# Editing a minibinder against an ABC transporter ATPase

This site on an ABC transporter ATPase posed a mixed chemical problem: exposed hydrocarbon and aromatic side chains lay among acidic and basic residues, beside a partly polar loop. A binder had to cover the nonpolar surface without burying polar groups that lacked partners.

Target sequence: MKKMIIEVSNLSKVVDLLNTELTILRNIDLYIEEGEFVSIMGASGSGKSSLISILSGLDKNYTGNVKVCGENLSKLTDDELAEYRNRKIGIVFQSFNLITSMSVEENIKLPLIFSDNKDYKIVDKMIKKVGLTSKTKNNIKQLSGGEKQRVAISRALVCSPNILFADEPTGSLDSTNSHAIMKLFKNINNEYGTTIVMVTHDIQMAEYSDRIISIKDGTIIK

Starting minibinder, 66 residues: MEVKNLSLKTQRKIYDALVAGSPESAKKIFKKYGLKAEDFKDPEDIVEKFYREIYDNNFGKRDDFR

Folding the sequences together gives this model.
């Protein structure tokens, strides 16, 4: 039986900028079912990255109700939010955020430091899943952009999250690598049932998802 | 930098913030958690050292430079 994995009501975010309040998100209502692949599409400055930061537990400064994976995020302490991020979600970024002095294997293994389950066989499984077996010991600097993103995806999956958040995951990639990464996301969603929430400005990438939600000036516009 | 003196929960908070942030924010993060960053010339060096230390402290130096 499918259930809601994301339940957001009346979500607003306002920041103070030089004695002026700027509304980043305005009364967002959002509901996503477990196992969906959803794209949140919008232009730069639309609020899409702020929304994904809130849903991923990286940003606590908002009003409204945010429930993800059964956790009411606004009621969690900083320690509980860290546990939520470690156990429930994986995050992939446009800029990869990989540790360039570490190997492929070392980068993917890092999140397991904080996991209760230290079954390190998952590392080799994830490397194989993203097609990087021959590069397990390679330094990150030796990788293409597409290969770097595959490392980031493996790192995001190593703790077996319920949700994968992706913030412009193909924005630094050429067209061929962008489509390959999106096919990898489809495969992860189909094979593992992992819910995927991607923010993007690119309609061609958004069309890989099951559902597209549009956001403009901090509001959802269907 | 004495990462081993920090609780695992604190190491996790630093890790999460660094994964989401930029190297330029690293100085603020290390100051917030009482880590000394004065020995580093470059914000990326601070971040790199932190990650190496938490990795080595938790997994050992199996394929490393002893």
């Amino acid at each position: 039986m499918k259930k809601m994995i994301i339940e957001v009501s009346n979500l607003s975010k306002v920041v103070d900028l030089l004695n002026t309040e700027l509304t980043i998100l305005r009364n967002i209502d959002l509901y996503i079912e477990e196992g969906e692949f959803v794209s949140i599409m919008g232009a730069s400055g639309s609020g899409k990255s702020s929304l994904i930061s809130i849903l991923s537990g990286l940003d606590k400064n908002y009003t409204g109700n945010v429930k993800v994976c059964g956790e009411n995020l606004s009621k969690l302490t900083d320690d509980e939010l860290a546990e939520y991020r470690n156990r429930k979600i994986g995050i992939v970024f446009q800029s990869f955020n990989l540790i360039t002095s570490m190997s492929v294997e070392e980068n993917i293994k890092l999140p397991l430091i904080f996991s209760d389950n230290k079954d390190y066989k998952i590392v080799d499984k994830m490397i194989k899943k993203v097609g990087l077996t021959s590069k397990t010991k390679n330094n990150i600097k030796q990788l293409s952009g597409g290969e770097k993103q595959r490392v980031a995806i493996s790192r995001a999956l190593v703790c077996s999250p319920n949700i994968l958040f992706a913030d412009e995951p193909t924005g630094s990639l050429d067209s061929t690598n962008s489509h390959a990464i999106m096919k990898l996301f489809k495969n992860i969603n189909n094979e593992y049932g992992t819910t995927i929430v991607m923010v993007t400005h690119d309609i061609q990438m958004a069309e890989y998802s099951d559902r597209i939600i549009s956001i403009k000036d901090g509001t959802i516009i269907k | 930098m004495e990462v081993k003196n920090l609780s695992l929960k604190t190491q996790r908070k630093i890790y999460d913030a660094l994964v989401a942030g930029s190297p330029e924010s690293a100085k603020k993060i290390f100051k917030k958690y009482g880590l000394k960053a004065e020995d580093f010339k470059d914000p990326e060096d601070i971040v790199e050292k932190f990650y190496r230390e938490i990795y080595d402290n938790n997994f050992g130096k199996r394929d490393d430079f002893r």

All structures and binding outcomes were computational estimates, and none was measured. Each design applied the binder edits in its heading to the best design so far and was compared with it.

## Glutamate 48 to asparagine

This edit in helix 3 raised predicted affinity and was carried forward. Glu48 had hydrogen-bonded to target Ser101, whereas Asn48 packed against it, and binder Glu44 gained a hydrogen bond to target Thr100. A shorter, neutral side chain may have fitted this loop more comfortably.

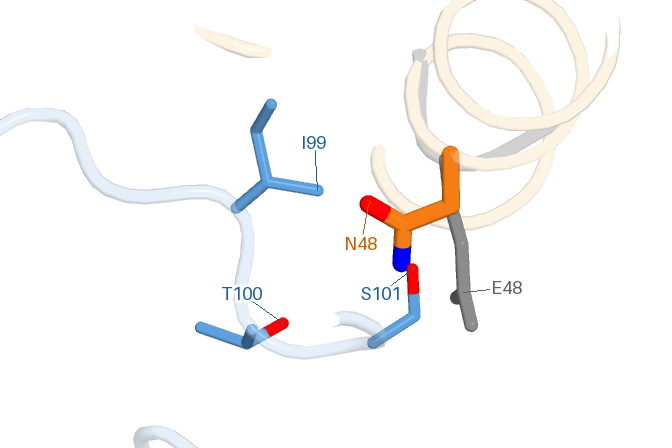
Glutamate 48 to asparagine beside target Ile99, Thr100 and Ser101, with the old side chain gray, the new one orange and target residues blue. Each close-up shows one of several predicted models, with close polar atoms joined by dashes; the text follows the consensus of the predictions, so the two can differ.

## Tyrosine 15 to histidine, valine 19 to methionine, arginine 62 to lysine

Predicted affinity rose, and all three edits were kept. In helix 1, the smaller His15 ring retained contact with target Phe114 but not Leu110. Met19 kept the backbone hydrogen bond to target Asn97 and packed there instead of against Phe93. Loop position 62 made no lasting contact either way. The contacts did not clearly explain the gain.

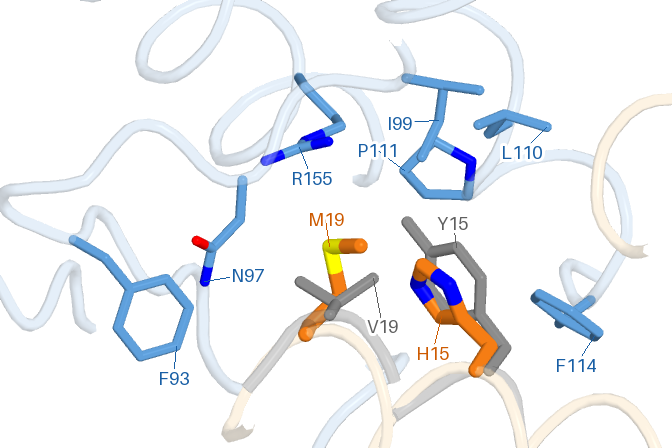
Valine 19 to methionine and tyrosine 15 to histidine, with target Phe93, Asn97, Leu110 and Phe114.

## Arginine 52 to threonine

Predicted affinity held about level, and the edit was not retained. In helix 3, Arg52 had lain against target Met102 and formed a salt bridge with Glu106; threonine only grazed Met102. New contacts elsewhere, including binder Ile54 with target Phe114, may have compensated.

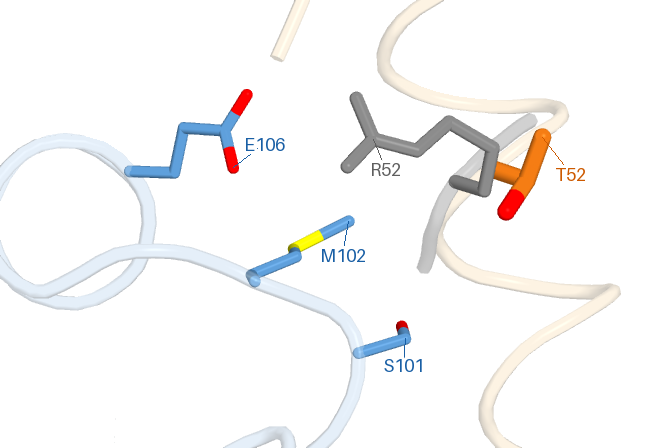
Arginine 52 to threonine, with target Ser101, Met102 and Glu106.

## Arginine 12 to alanine, asparagine 58 to arginine, phenylalanine 59 to glutamine

Together these edits lowered predicted affinity and were dropped. In helix 1, Ala12 still touched target Phe114 but lost arginine's hydrogen bond to that residue's backbone and its packing against Ala82 and Asn86. In helix 3, Arg58 stayed on target Ile113, while Gln59 gave up the phenyl ring's contacts with Lys109, Ile113 and Tyr120. Lost packing on either helix could have been responsible.

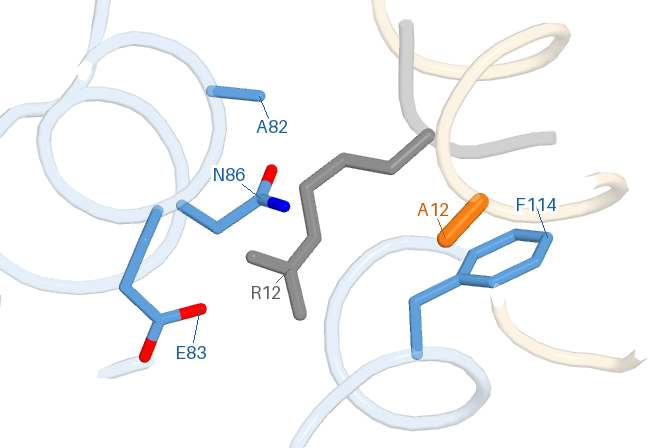
Arginine 12 to alanine, with target Ala82, Glu83, Asn86 and Phe114.

## Tyrosine 55 to aspartate

Predicted affinity fell sharply, so tyrosine stayed. From helix 3, its ring had rested against target Met102, Glu106, Lys109 and Leu110. Aspartate made no stable contact, and the binder shifted. A short carboxylate was probably ill suited to covering nonpolar surface beside an acidic target residue.

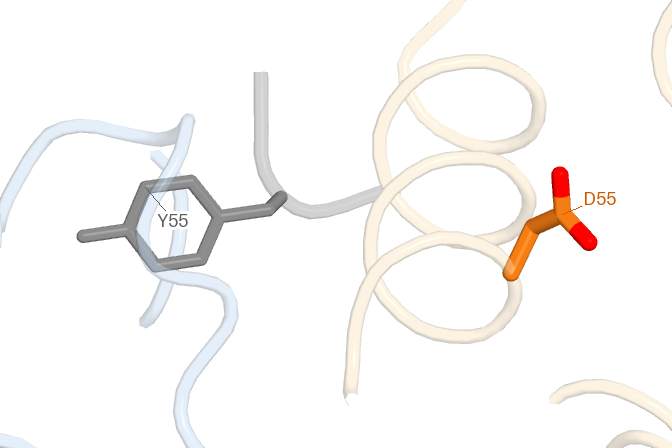
Tyrosine 55 to aspartate, with the old binder overlaid on the new pose and no target residue near enough to draw.

## Arginine 12 to methionine, alanine 20 to threonine, asparagine 58 to histidine

With these edits predicted affinity rose, giving a new best design so far. Met12 lost the backbone hydrogen bond but preserved packing against target Ala82, Asn86 and Phe114, suggesting that a long, uncharged chain sufficed. Thr20 and His58 kept their predecessors' contacts with target Leu58 and Ile113, respectively, and binder Ile54 reached target Phe114. No single edit could be credited.

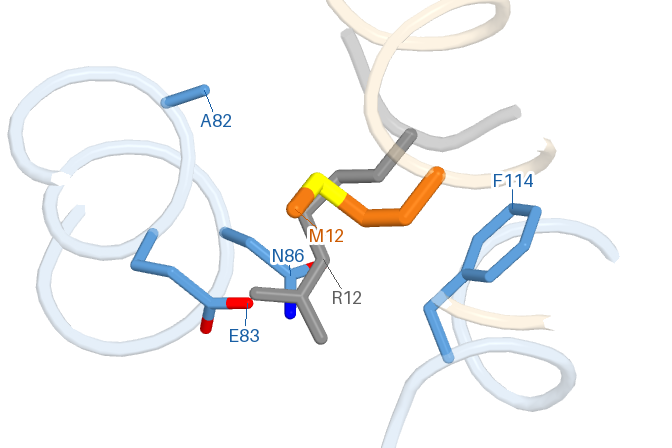
Arginine 12 to methionine, with target Ala82, Glu83, Asn86 and Phe114.

## Serine 25 to lysine, tyrosine 51 to serine, arginine 52 to aspartate

This design fell in predicted affinity and was set aside. Tyr51, in helix 3, had covered target Ile99, Met102 and Leu110, but serine reached only Ile99. Asp52 exchanged arginine's packing and salt bridge for a hydrogen bond to target Ser101. In helix 2, Lys25 brought positive charge near target Arg85. Both reduced coverage and repulsion may have contributed.

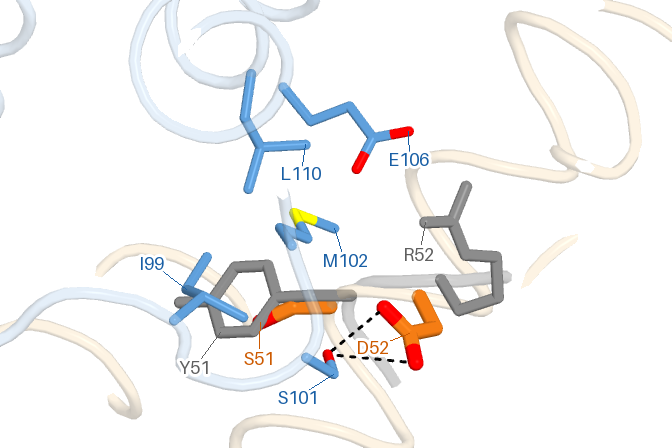
Tyrosine 51 to serine and arginine 52 to aspartate, with target Ile99, Ser101, Met102, Glu106 and Leu110.

## Glutamine 11 to arginine, threonine 20 to isoleucine, isoleucine 54 to valine

Predicted affinity declined, and none of the edits was kept. In helix 1, Arg11 only brushed target Phe114, where glutamine had packed. The shorter Val54 also lost Phe114 while retaining target Ile113. Ile20 added target Arg85 to its Leu58 contact, perhaps too little to offset the looser enclosure of Phe114.

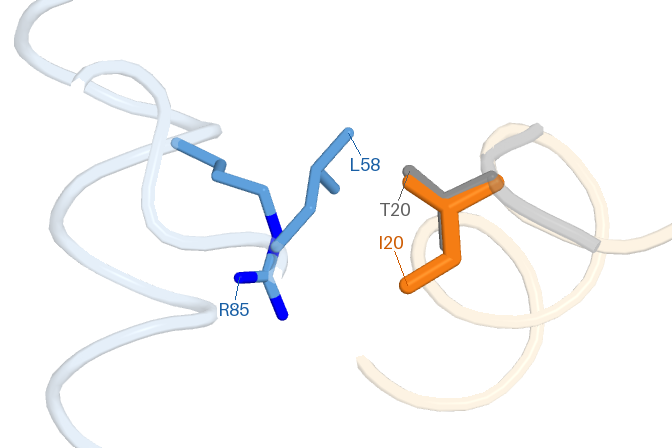
Threonine 20 to isoleucine, with target Leu58 and Arg85.

## Lysine 28 to arginine, leucine 35 to valine, aspartate 64 to alanine

These edits left predicted affinity essentially unchanged and were not adopted. Position 28 in helix 2 and loop positions 35 and 64 had no sustained target contact before or after. A new hydrogen bond from binder Tyr55 to target Lys109 brought no evident benefit.

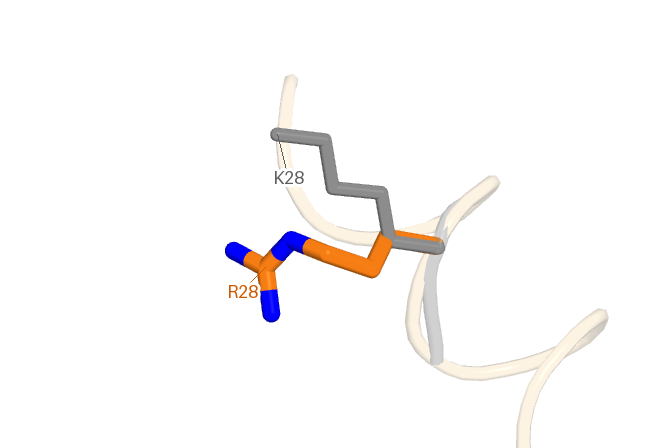
Lysine 28 to arginine, with no target residue near enough to draw.

## Lysine 13 to tyrosine, arginine 52 to tyrosine, lysine 61 to leucine

The combination reduced predicted affinity and was discarded. In helix 1, Tyr13 packed against target Asp79, Ala82 and Glu83 and hydrogen-bonded to Glu83, but lysine's salt bridge to Asp79 was gone. Tyr52 lost the bridge to target Glu106 and scarcely met Met102, while loop position 61 stayed uninvolved. Removing both positive partners of target acids may have outweighed the new packing.

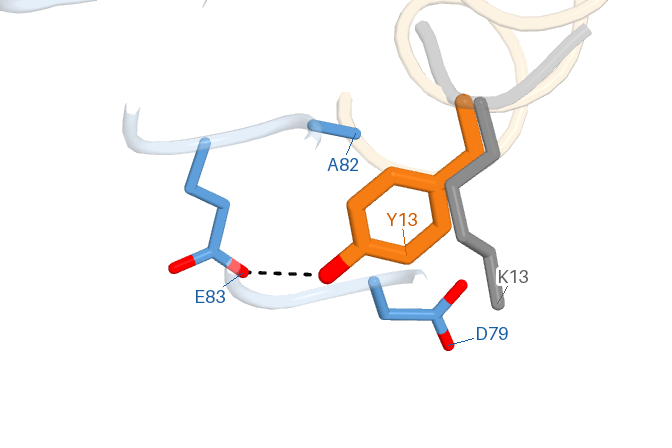
Lysine 13 to tyrosine, with target Asp79, Ala82 and Glu83.

## Methionine 19 to asparagine, glutamate 44 to arginine, tyrosine 55 to isoleucine

A large fall in predicted affinity followed, and the edits were dropped. Asn19 lost the backbone hydrogen bond to target Asn97, and Arg44, in helix 3, lost glutamate's hydrogen bond and packing with target Thr100. Ile55 reached target Met102 and Glu106 but not Lys109 or Leu110. Poorer loop contacts and the missing ring probably both mattered.

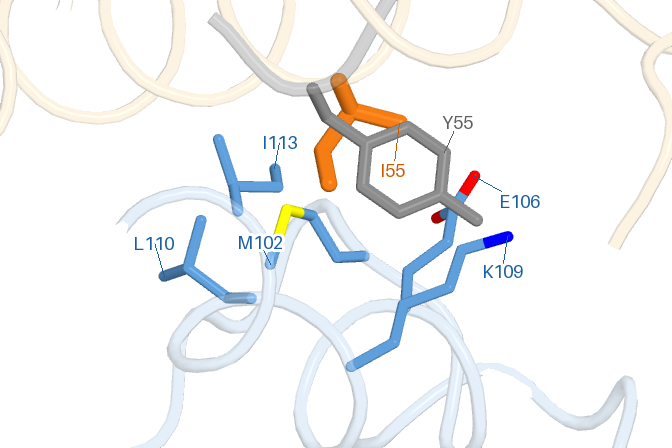
Tyrosine 55 to isoleucine, with target Met102, Glu106, Lys109 and Leu110.

## Tyrosine 51 to serine, arginine 52 to asparagine, aspartate 56 to glutamate

Predicted affinity fell, leaving the best design so far in place. Ser51 again touched target Ile99 but neither Met102 nor Leu110. Asn52 hydrogen-bonded to target Ser101 in place of arginine's contacts, and position 56 in helix 3 remained unengaged. Since threonine had been tolerated at 52, losing the Tyr51 ring seemed the likelier cause, though it was not isolated.

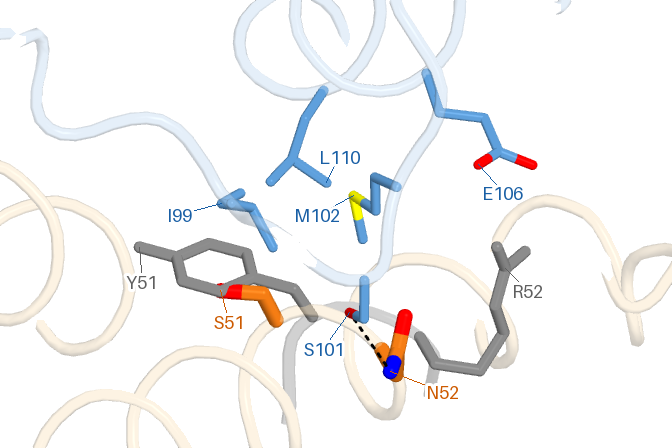
Tyrosine 51 to serine and arginine 52 to asparagine, with target Ile99, Ser101, Met102, Glu106 and Leu110.

## Serine 25 to lysine, valine 47 to leucine, tyrosine 51 to proline

These edits lowered predicted affinity greatly and were not kept. Neither Pro51 nor Lys25 held a target contact. The binder shifted: Leu47 lay against target Ile113 and Phe114, whereas valine had grazed Ile99, and the hydrogen bonds from binder Glu44 and Asn48 to target Thr100 disappeared. Besides removing the ring, proline, which lacks a backbone amide hydrogen, may have disturbed helix 3.

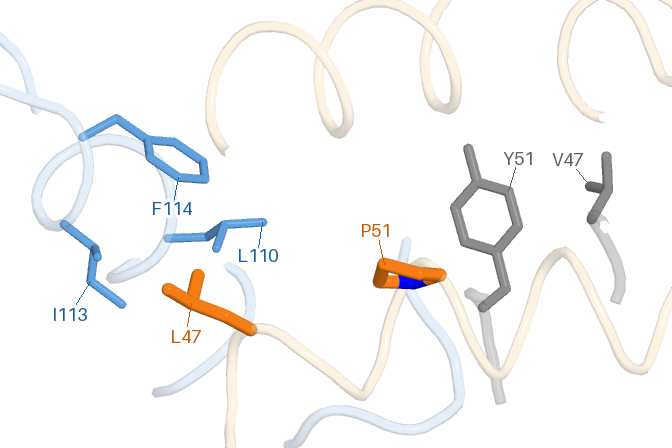
Tyrosine 51 to proline and valine 47 to leucine near target Leu110, Ile113 and Phe114, with the old binder overlaid on the new pose.

## Glutamate 44 to arginine, arginine 52 to tyrosine, phenylalanine 59 to lysine

Predicted affinity fell steeply, and this design was abandoned. Arg44 lost target Thr100, Tyr52 left Met102 and Glu106 and only skimmed Ser101, and Lys59 made none of phenylalanine's contacts. The binder moved, plausibly because its hold had loosened all along helix 3.

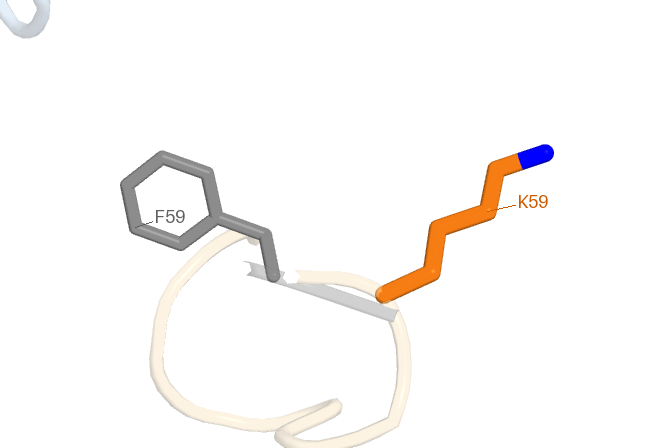
Phenylalanine 59 to lysine, with the old binder overlaid on the new pose and no target residue near enough to draw.

## Leucine 35 to valine

Alone, this edit made little difference to predicted affinity and was not carried forward. Neither side chain engaged the target from this loop, consistent with the earlier combination that included it.

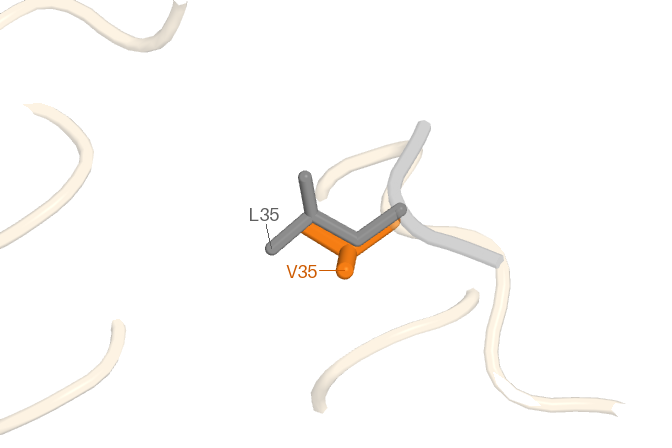
Leucine 35 to valine, with no target residue near enough to draw.

## Aspartate 63 to proline

Predicted affinity stayed about the same, and aspartate remained. Neither residue made a lasting target contact, which probably explained why removing a charge and constraining this loop mattered little.

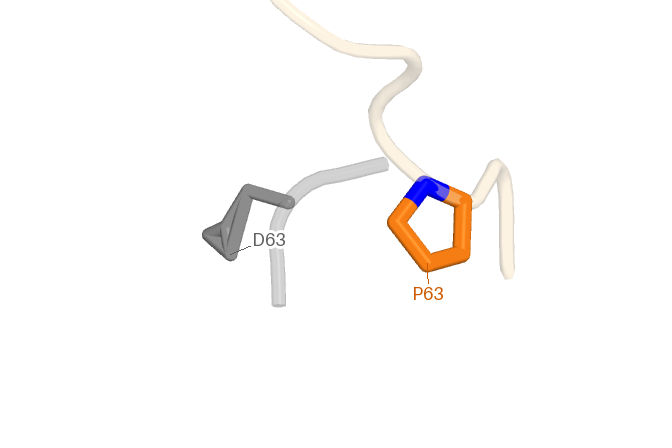
Aspartate 63 to proline, with the old binder overlaid on the new pose and no target residue near enough to draw.

## Methionine 12 to arginine, histidine 15 to tyrosine, leucine 18 to isoleucine

These helix 1 edits lowered predicted affinity and were dropped. Arg12 formed a salt bridge with target Glu83 but lost Ala82 and approached the like-charged Arg87. Tyr15 regained target Leu110, and position 18 stayed out of contact. Repulsion at position 12 was a possible cause, but its effect could not be separated from the other edits.

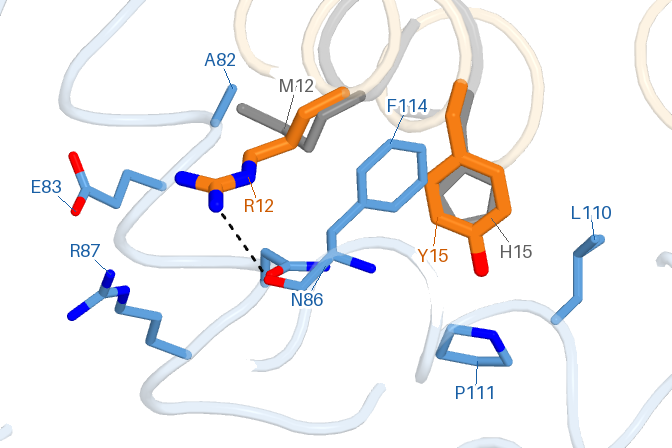
Methionine 12 to arginine and histidine 15 to tyrosine, with target Ala82, Glu83, Arg87, Leu110 and Phe114.

## Tyrosine 55 to glycine

Predicted affinity fell, and tyrosine was retained. Lacking a side chain, Gly55 made only glancing contact with target Met102. The binder shifted, and its Glu44 lost target Thr100. The fall was smaller than with aspartate, suggesting that removing the ring was costly and adding negative charge there cost more.

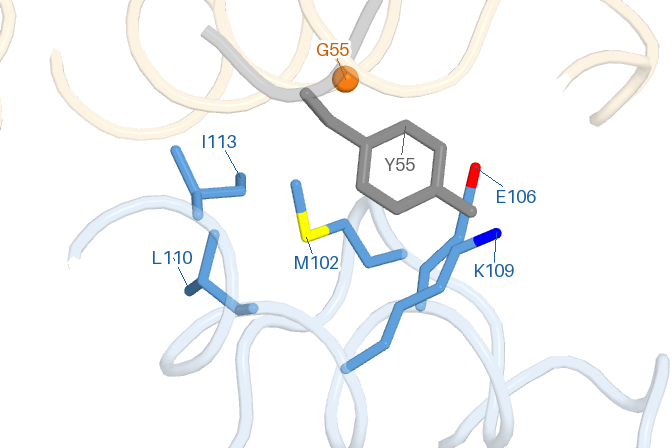
Tyrosine 55 to glycine, with target Met102, Glu106, Lys109 and Leu110.

## The resulting design and the target's preferences

The best design overall combined glutamate 48 to asparagine, tyrosine 15 to histidine, valine 19 to methionine, arginine 62 to lysine, arginine 12 to methionine, alanine 20 to threonine and asparagine 58 to histidine. Its predicted affinity was far above that of the start, and its interface was modelled with confidence.

Final sequence: MEVKNLSLKTQMKIHDALMTGSPESAKKIFKKYGLKAEDFKDPEDIVNKFYREIYDNHFGKKDDFR

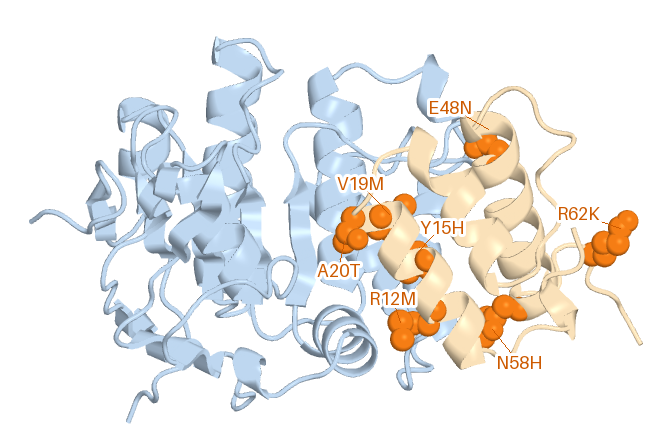
The final complex, with the target pale blue, the binder pale orange and side chains that differ from the start as orange spheres.

The predictions favored aromatic side chains at binder positions 51, 55 and 59, covering the target surface formed by Ile99, Met102, Lys109, Leu110, Ile113 and Tyr120. Only Tyr55 was tested alone; support for the others came from combined edits. The favored designs also enclosed target Phe114, ultimately with binder Leu8, Gln11, His15, Ile54 and the long, uncharged Met12.

Around this core, the predictions favored polar partners for target Thr100 at binder Glu44 and Asn48, and a backbone hydrogen bond from position 19 to target Asn97. Binder Lys13, Asp16 and Arg52 paired with target Asp79, Arg85 and Glu106, respectively, although the last bridge could be lost at little predicted cost. The results argued against removing the aromatic rings, above all for aspartate at 55, and less directly against proline at 51 or arginine at 44. Edits confined to positions away from the interface offered no predicted gain.